A tyrosine juts from one helix of the target, an Inovirus Gp2 family protein from Caulobacteraceae, in a site it shares with several arginines and a glycine-rich loop bearing two leucines.

The target's sequence is: MAIKRGARGGARNSASRVSHALSVSQVTNLIAASEFAETIGLPFNRMITVHWQGAGIPLLGMAKATGRFIDLLTRALARHAFKTAWLWVHENGDRKGGHAHILMYVPAQMVSIIGKLQKRWLRTITDSPYQCGVICSRPIGGRLGLEIGNPALHALNLETALGYVLKGADAAAVKSHNLTRVEPGGLIIGKRCGVSQNISPKARKDDKKCLRF

The starting design, a helical minibinder of 69 residues, is: MTKKQKKELKKSSKQLKKFMKKNGISESISLNELKDYMDDLYDDTDDDDAELIMDFKSVISAEKLEKRK

A model of the two together, with the target as the first chain:
Amino acid sequence: MAIKRGARGGARNSASRVSHALSVSQVTNLIAASEFAETIGLPFNRMITVHWQGAGIPLLGMAKATGRFIDLLTRALARHAFKTAWLWVHENGDRKGGHAHILMYVPAQMVSIIGKLQKRWLRTITDSPYQCGVICSRPIGGRLGLEIGNPALHALNLETALGYVLKGADAAAVKSHNLTRVEPGGLIIGKRCGVSQNISPKARKDDKKCLRF
Amino acid sequence: MTKKQKKELKKSSKQLKKFMKKNGISESISLNELKDYMDDLYDDTDDDDAELIMDFKSVISAEKLEKRK
């Protein structure tokens, strides 16, 4: 049996991966991706939490389920000619079990449409009727309108939301990034986090190459 | 901030203080401690209550920013 040179790390390898926390490199990437989303005009403005285990998706299936949900959402935005950027993190808490936190740019005009579609997407992903309470989707600045025309307030609200999303970081990451909110992240099978391609390390490197001209 | 936003912040800060009294939260709590309290509530709450919690987190951020001026 021949061993392929450069056998790909991908869905096969992610299914065998386990972790209990976000690493320093993962936290570094998530923070840099958030900053880069701002620079390309797609600042995160919405936090979506999906309680996958409460919806019937076991830990083994969460990475695929989160990827499917984000794909459906991204495609809905694309049908209306809107771009987006996102990151996600998986956590496994004692009370609510395995769940995903997503920070995403959603254009204001798409919020109502996305809200109507989310239940349909969850039924499709779980192959089950929608269960009340398995998704929470809110603007990171709340509904009071305080951050409109106030980028300093938006930045502080985003910093708060990102700190909450990163709370399952390991001790090294907490120290390296001076994280103030810390909770055990719990066992996760497969990928623990991800970012969209347009804010990935490669995208950020490519942007720096363009500026050198 | 606009006049409307300043009025909303004042109203919402009063509502936050009322919420703190109802729930036995000390008036001497720091804004960072209050933010952590709101994060703990968010972990434990349903979708309906998450809306109010996100509003209060934004009020806390606005109060922090105002104090830096």

That tyrosine, Y164, meets the binder's second helix, while the first and third helices reach the target's loop around L144 and L146. Every structure here is predicted, and every binding outcome is inferred from those models rather than measured. Each design makes one change to the template, meaning the best design so far.

## D36→K

What happens to predicted affinity with D36→K in the binder's second helix?

It holds roughly steady. The aspartate hydrogen-bonds to the target's R181 through its backbone, whereas the lysine only grazes the target's T180. The binder's T45 also loses a backbone hydrogen bond to the target's K96. Neither bond seems decisive in this setting, and the starting design remains the template.

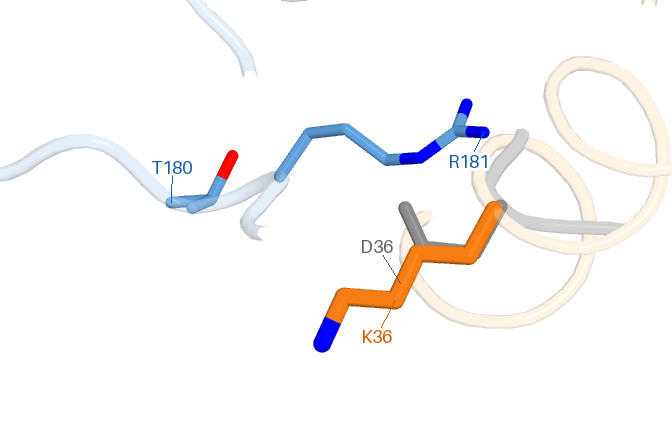
D36→K is shown with the old side chain in gray, the new one in orange, and the target's T180 and R181 in blue. Dashes in these pictures mark polar contacts in a single prediction; the description keeps to bonds found in a majority of the models.

## E8→Y

If E8→Y in the first helix were the only difference from the template, would binding remain the same?

No, it is predicted to decrease. The glutamate lies against the target's L144 and L146, but the tyrosine just brushes L144, and the binder's A62 comes away from the target's L153. A rigid ring may fit these leucines less well than glutamate's flexible stem. The template keeps E8.

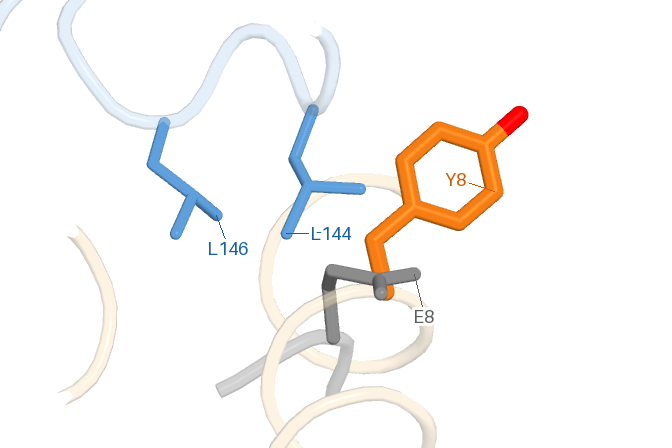
E8→Y is shown with the target's L144 and L146.

## S61→I

How is the thermodynamic favourability of binding affected by S61→I in the third helix?

It goes down sharply in the prediction. The serine touches the target's L156 and hydrogen-bonds to its N157. Isoleucine rests on the target's L153 and L156 but has no hydroxyl for N157, and the binder's T45 loses its bond to the target's K96. Added nonpolar contact apparently cannot replace a small polar group here, so the serine stays.

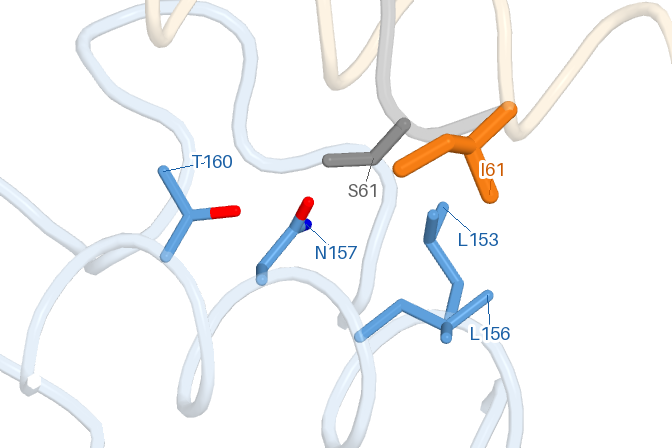
S61→I appears beside the target's L153, L156, N157 and T160.

## Q5→M

How does predicted affinity respond to Q5→M in the first helix?

It falls. The glutamine hydrogen-bonds to the backbone of the target's G145, L146 and I148 while leaning on L146. Methionine settles against the target's N150 instead. The binder's E8 also parts from the target's L144, and its T45 from the target's K96. The loop's backbone probably needs a polar partner such as the amide, and Q5 is retained.

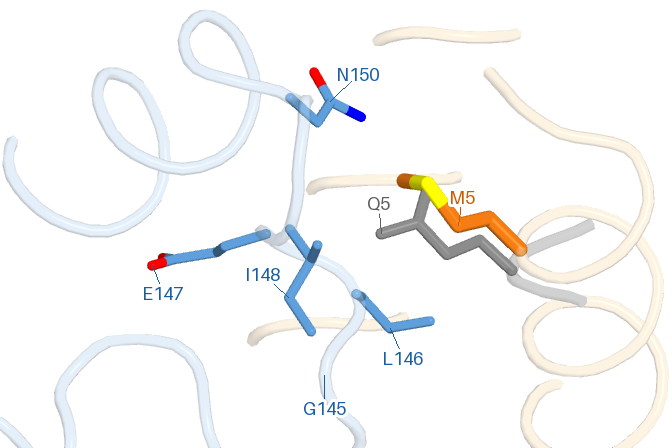
Q5→M is drawn with the target's G145, L146, E147, I148 and N150.

## L9→N

Would binding stay the same with L9→N as the only change to the template?

No, it is expected to decrease greatly. This first-helix leucine makes a hydrophobic contact with the target's L146. With asparagine, the binder cannot be placed reliably, so there are no new contacts to read. A plausible cause is the loss of the pairing between leucines. The change is dropped.

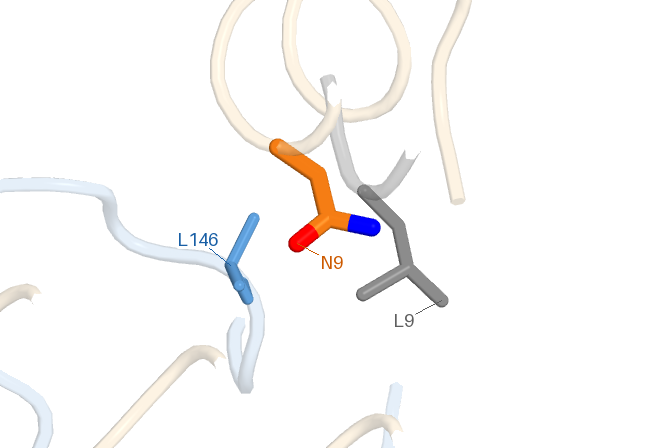
L9→N is shown with the target's L146.

## Q5→I

What does Q5→I do to the thermodynamic favourability of binding?

Computed favourability drops steeply. The model finds no trustworthy arrangement for the complex, leaving isoleucine's contacts unknown. Like methionine, it cannot make glutamine's side-chain hydrogen bonds to the target's loop, and its branched shape may be harder to accommodate. The template is unchanged.

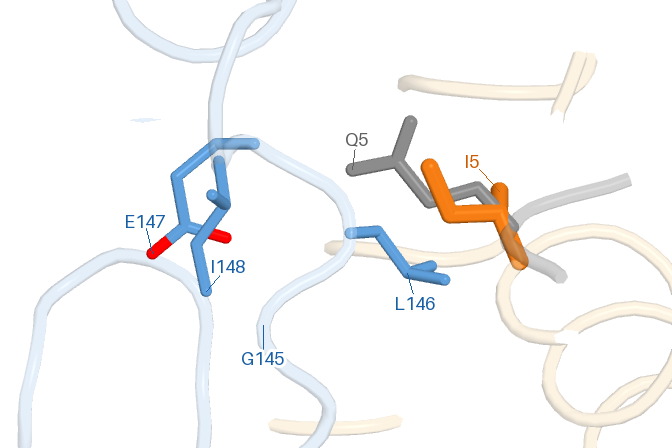
Q5→I appears with the target's G145, L146, E147 and I148.

## K35→D

What is the effect on predicted affinity of K35→D in the second helix?

Predicted affinity rises. The lysine rests on the target's T160, which the shorter aspartate hardly reaches, so the local contact does not explain the gain. Elsewhere, the binder's Q5 adds a hydrogen bond to the target's N150, and its Y42 and K64 gain packing against the target's T49 and L156, respectively. Negative charge may also suit this arginine-rich site. This design becomes the template.

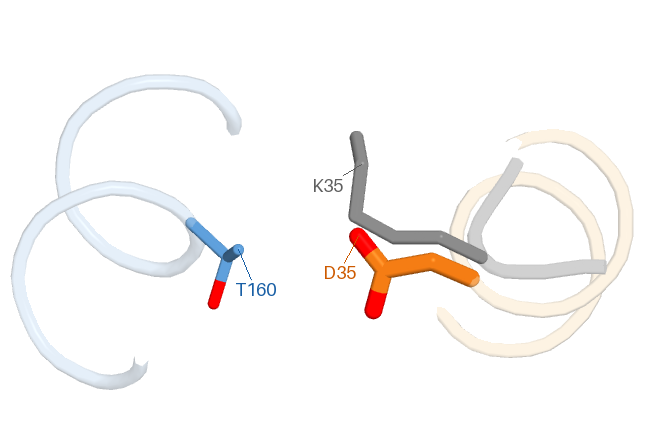
K35→D is drawn beside the target's T160.

## E51→K

If E51→K in the third helix were the sole difference from the template, would binding be unchanged?

No, modelled binding weakens. The glutamate lies against the target's R138 and R143, forming a salt bridge with R143. Lysine still touches R143 and bonds to it through the backbone, but the salt bridge is gone and the binder shifts.

New contacts appear, including a salt bridge from the binder's D39 to R138, but the binder's K57 also nears that like-charged arginine, and its Q5 and E8 lose part of their hold on the target's loop. Charge repulsion likely drives the rearrangement, and E51 stays.

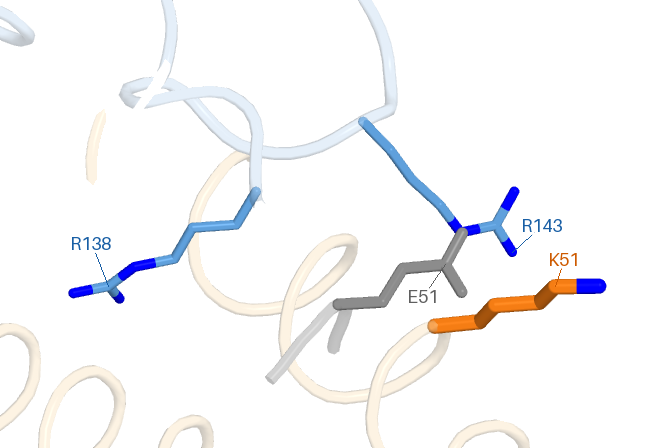
E51→K is shown with the target's R138 and R143.

## S61→I alongside D35

How does S61→I affect the favourability of binding now that the template carries D35?

Predicted favourability again goes far down. Isoleucine presses against the target's L156, N157 and T160, without serine's hydrogen bond to N157. The binder's D55 gains contact with the target's R143, but its Q5 and E8 lose contacts along the loop. On both templates, the larger nonpolar side chain appears to be a poor fit, so S61 remains.

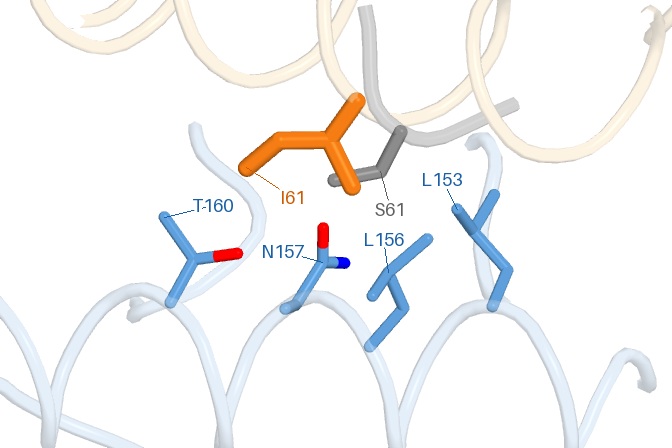
S61→I is drawn among the target's L153, L156, N157 and T160.

## D36→K alongside D35

What happens to predicted affinity when D36→K is made on the template carrying D35?

It rises. The lysine now lies along the target's R181, replacing the aspartate's backbone hydrogen bond to that residue. The same change is about neutral on the starting design, so its value seems to depend on the neighbouring position, where an aspartate may help orient the lysine. The template now carries K35→D and D36→K.

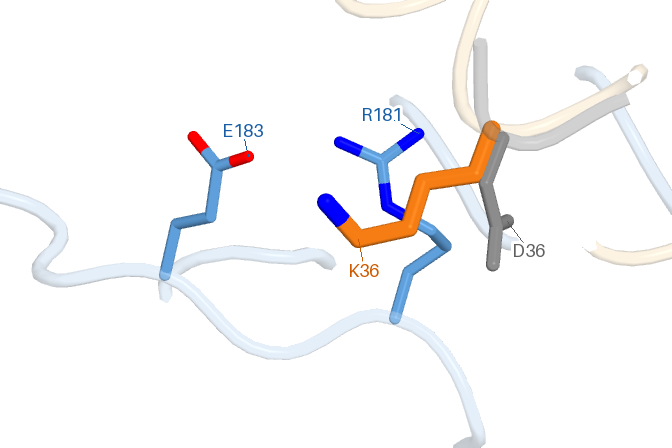
D36→K appears with the target's R181 and E183.

## S58→R

With S58→R in the third helix and nothing else altered, would binding remain the same?

No, a large decrease is predicted. The serine sits against the target's G141 and hydrogen-bonds to its backbone. Arginine yields no dependable model of the complex. Such a close approach to a glycine probably leaves little room for a long, charged side chain, and the change is discarded.

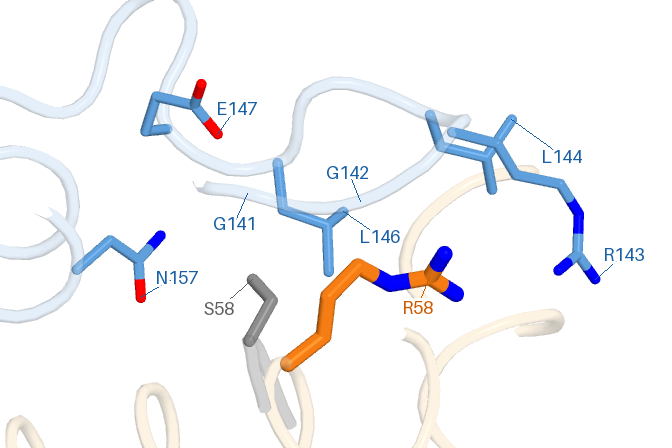
S58→R is shown with the target's G141, G142, R143, L144, L146, E147 and N157.

## L9→E

How is the thermodynamic favourability of binding affected by L9→E?

It goes down a long way in the model. Glutamate still reaches the target's L146, as leucine does, but the binder's E8 loses both loop leucines and its D43 loses a salt bridge to the target's K167. New contacts from the binder's S12 and D47 do not make up the difference. Together with L9→N, this suggests that the position needs a hydrophobic side chain. The leucine is kept.

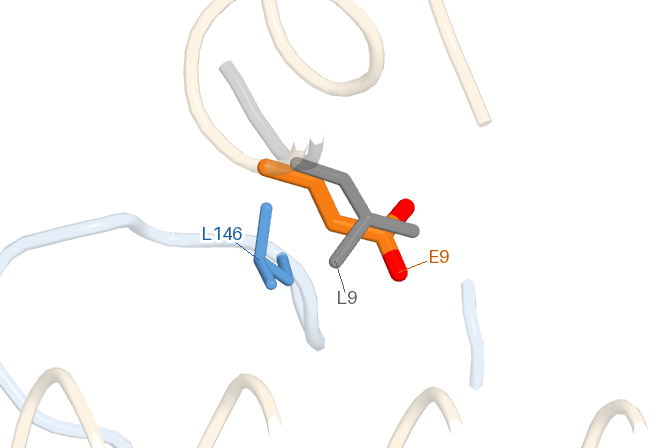
L9→E is drawn next to the target's L146.

## D47→N

How does predicted affinity respond to D47→N in the third helix?

It falls. Both residues bond to the target's R138 through their backbone, but only aspartate forms a salt bridge with it. Asparagine adds a hydrogen bond to the backbone of the target's I135, and the binder's E51 picks up a salt bridge to R138. Since aspartate and asparagine are similar in size, the missing charge is the likely cost. The template keeps D47.

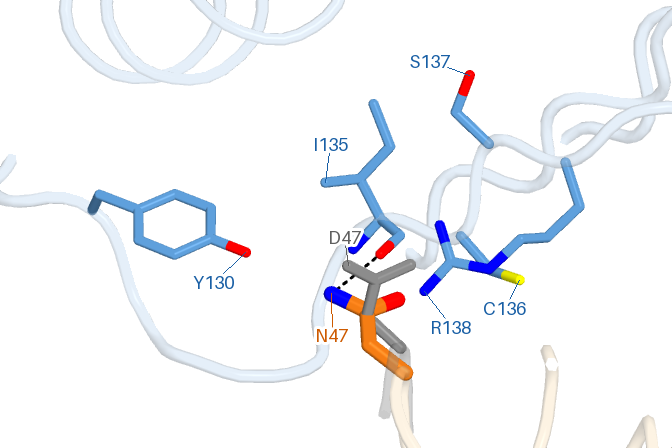
D47→N appears with the target's Y130, I135, C136, S137 and R138.

## D55→S

If D55→S in the third helix were the only difference from the template, would binding remain the same?

No, it is predicted to increase. Serine keeps the contact with the target's L144 while giving up aspartate's salt bridge to R143 and its hydrogen bond to that arginine's backbone. The binder's D47 gains contacts with the target's C136 and S137, and its D35 with the target's T160, although the binder's M1, M54 and S58 shed contacts. The smaller side chain may let the helix settle better against the target's strand, but the mixed contacts leave the cause uncertain. The change joins the template.

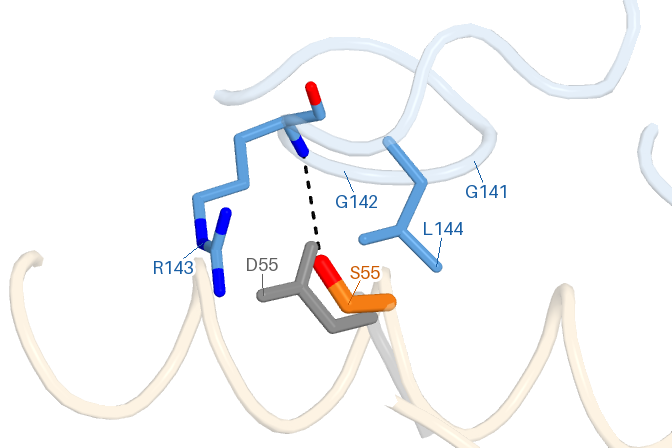
D55→S is shown with the target's G141, G142, R143 and L144.

## D35→E

What does D35→E in the second helix do to the favourability of binding?

Computed favourability goes down. Glutamate touches the target's T160 as aspartate does and even adds a hydrogen bond to it, so the contacts do not account for the result. Aspartate fares better here than either lysine or glutamate, hinting that shortness matters. D35 stays.

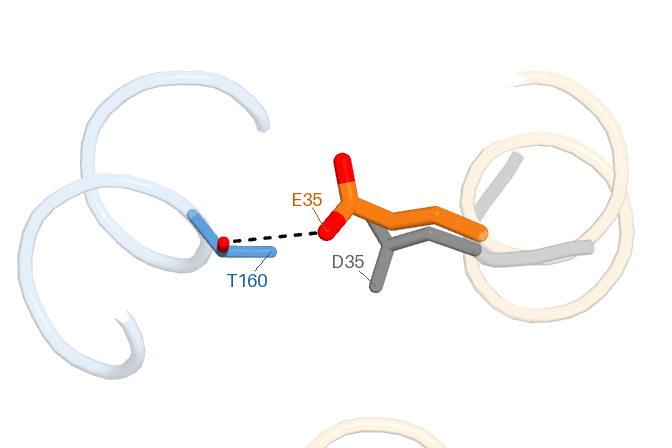
D35→E is drawn with the target's T160.

## D43→A

What change in predicted affinity follows from D43→A in the second helix?

Predicted affinity falls sharply. The aspartate sits against the target's Y164 and hydrogen-bonds to it, whereas alanine only skims the target's K96 and Y164. The binder's K36 also leaves the target's R181, and its E51 leaves the target's G142. Engaging the tyrosine seems to outweigh any repulsion from the target's nearby E183, and the change is not adopted.

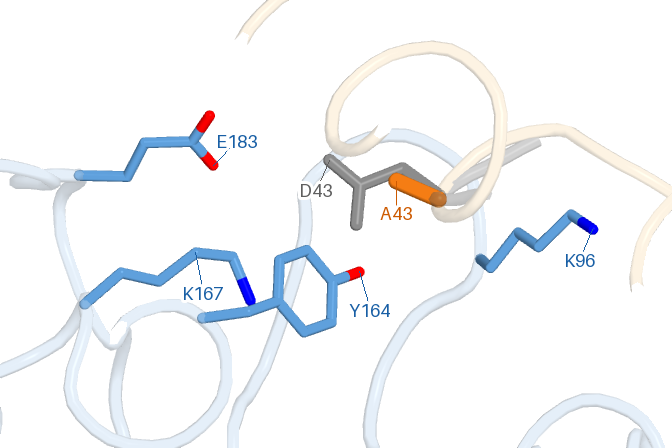
D43→A appears with the target's K96, Y164, K167 and E183.

## What does this target want from a binder?

The best design overall carries K35→D, D36→K and D55→S, and is predicted to bind far better than the start, with a confidently modelled interface.

Its sequence is: MTKKQKKELKKSSKQLKKFMKKNGISESISLNELDKYMDDLYDDTDDDDAELIMSFKSVISAEKLEKRK

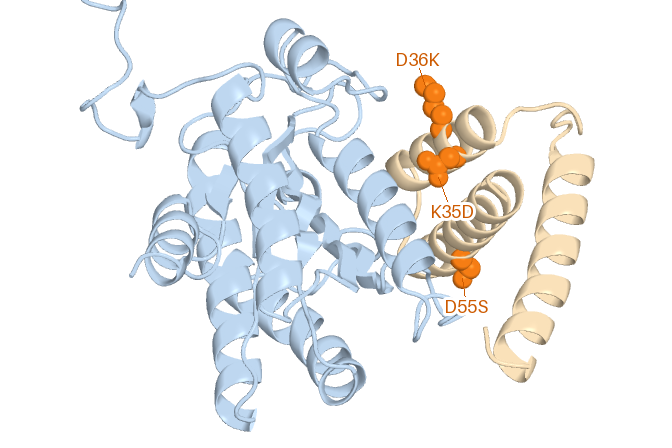
The whole final complex is shown with the target in pale blue, the binder in pale orange, and the side chains that differ from the start as orange spheres.

On the binder's first helix, the predictions favor glutamine at position 5 to bond with the target's loop backbone, glutamate over tyrosine at 8, and leucine at 9 against the target's L146.

On the second helix, they favor aspartate at 43 for the target's Y164, and a short aspartate at 35 paired with lysine at 36. The binder's Y42 also meets Y164, and its D39 and D40 form salt bridges with the target's R181, though no design tests these positions.

On the third helix, they favor acids at 47 and 51, facing the target's R138 and R143, and small serines at 55, 58 and 61, the latter two bonding to the target's N157. The binder's M54, A62 and L65 add hydrophobic contacts that are likewise untested.

The predictions argue against nonpolar replacements at binder positions 5, 43 and 61, polar ones at 9, a neutral amide at 47, and long, positively charged side chains at 51 and 58.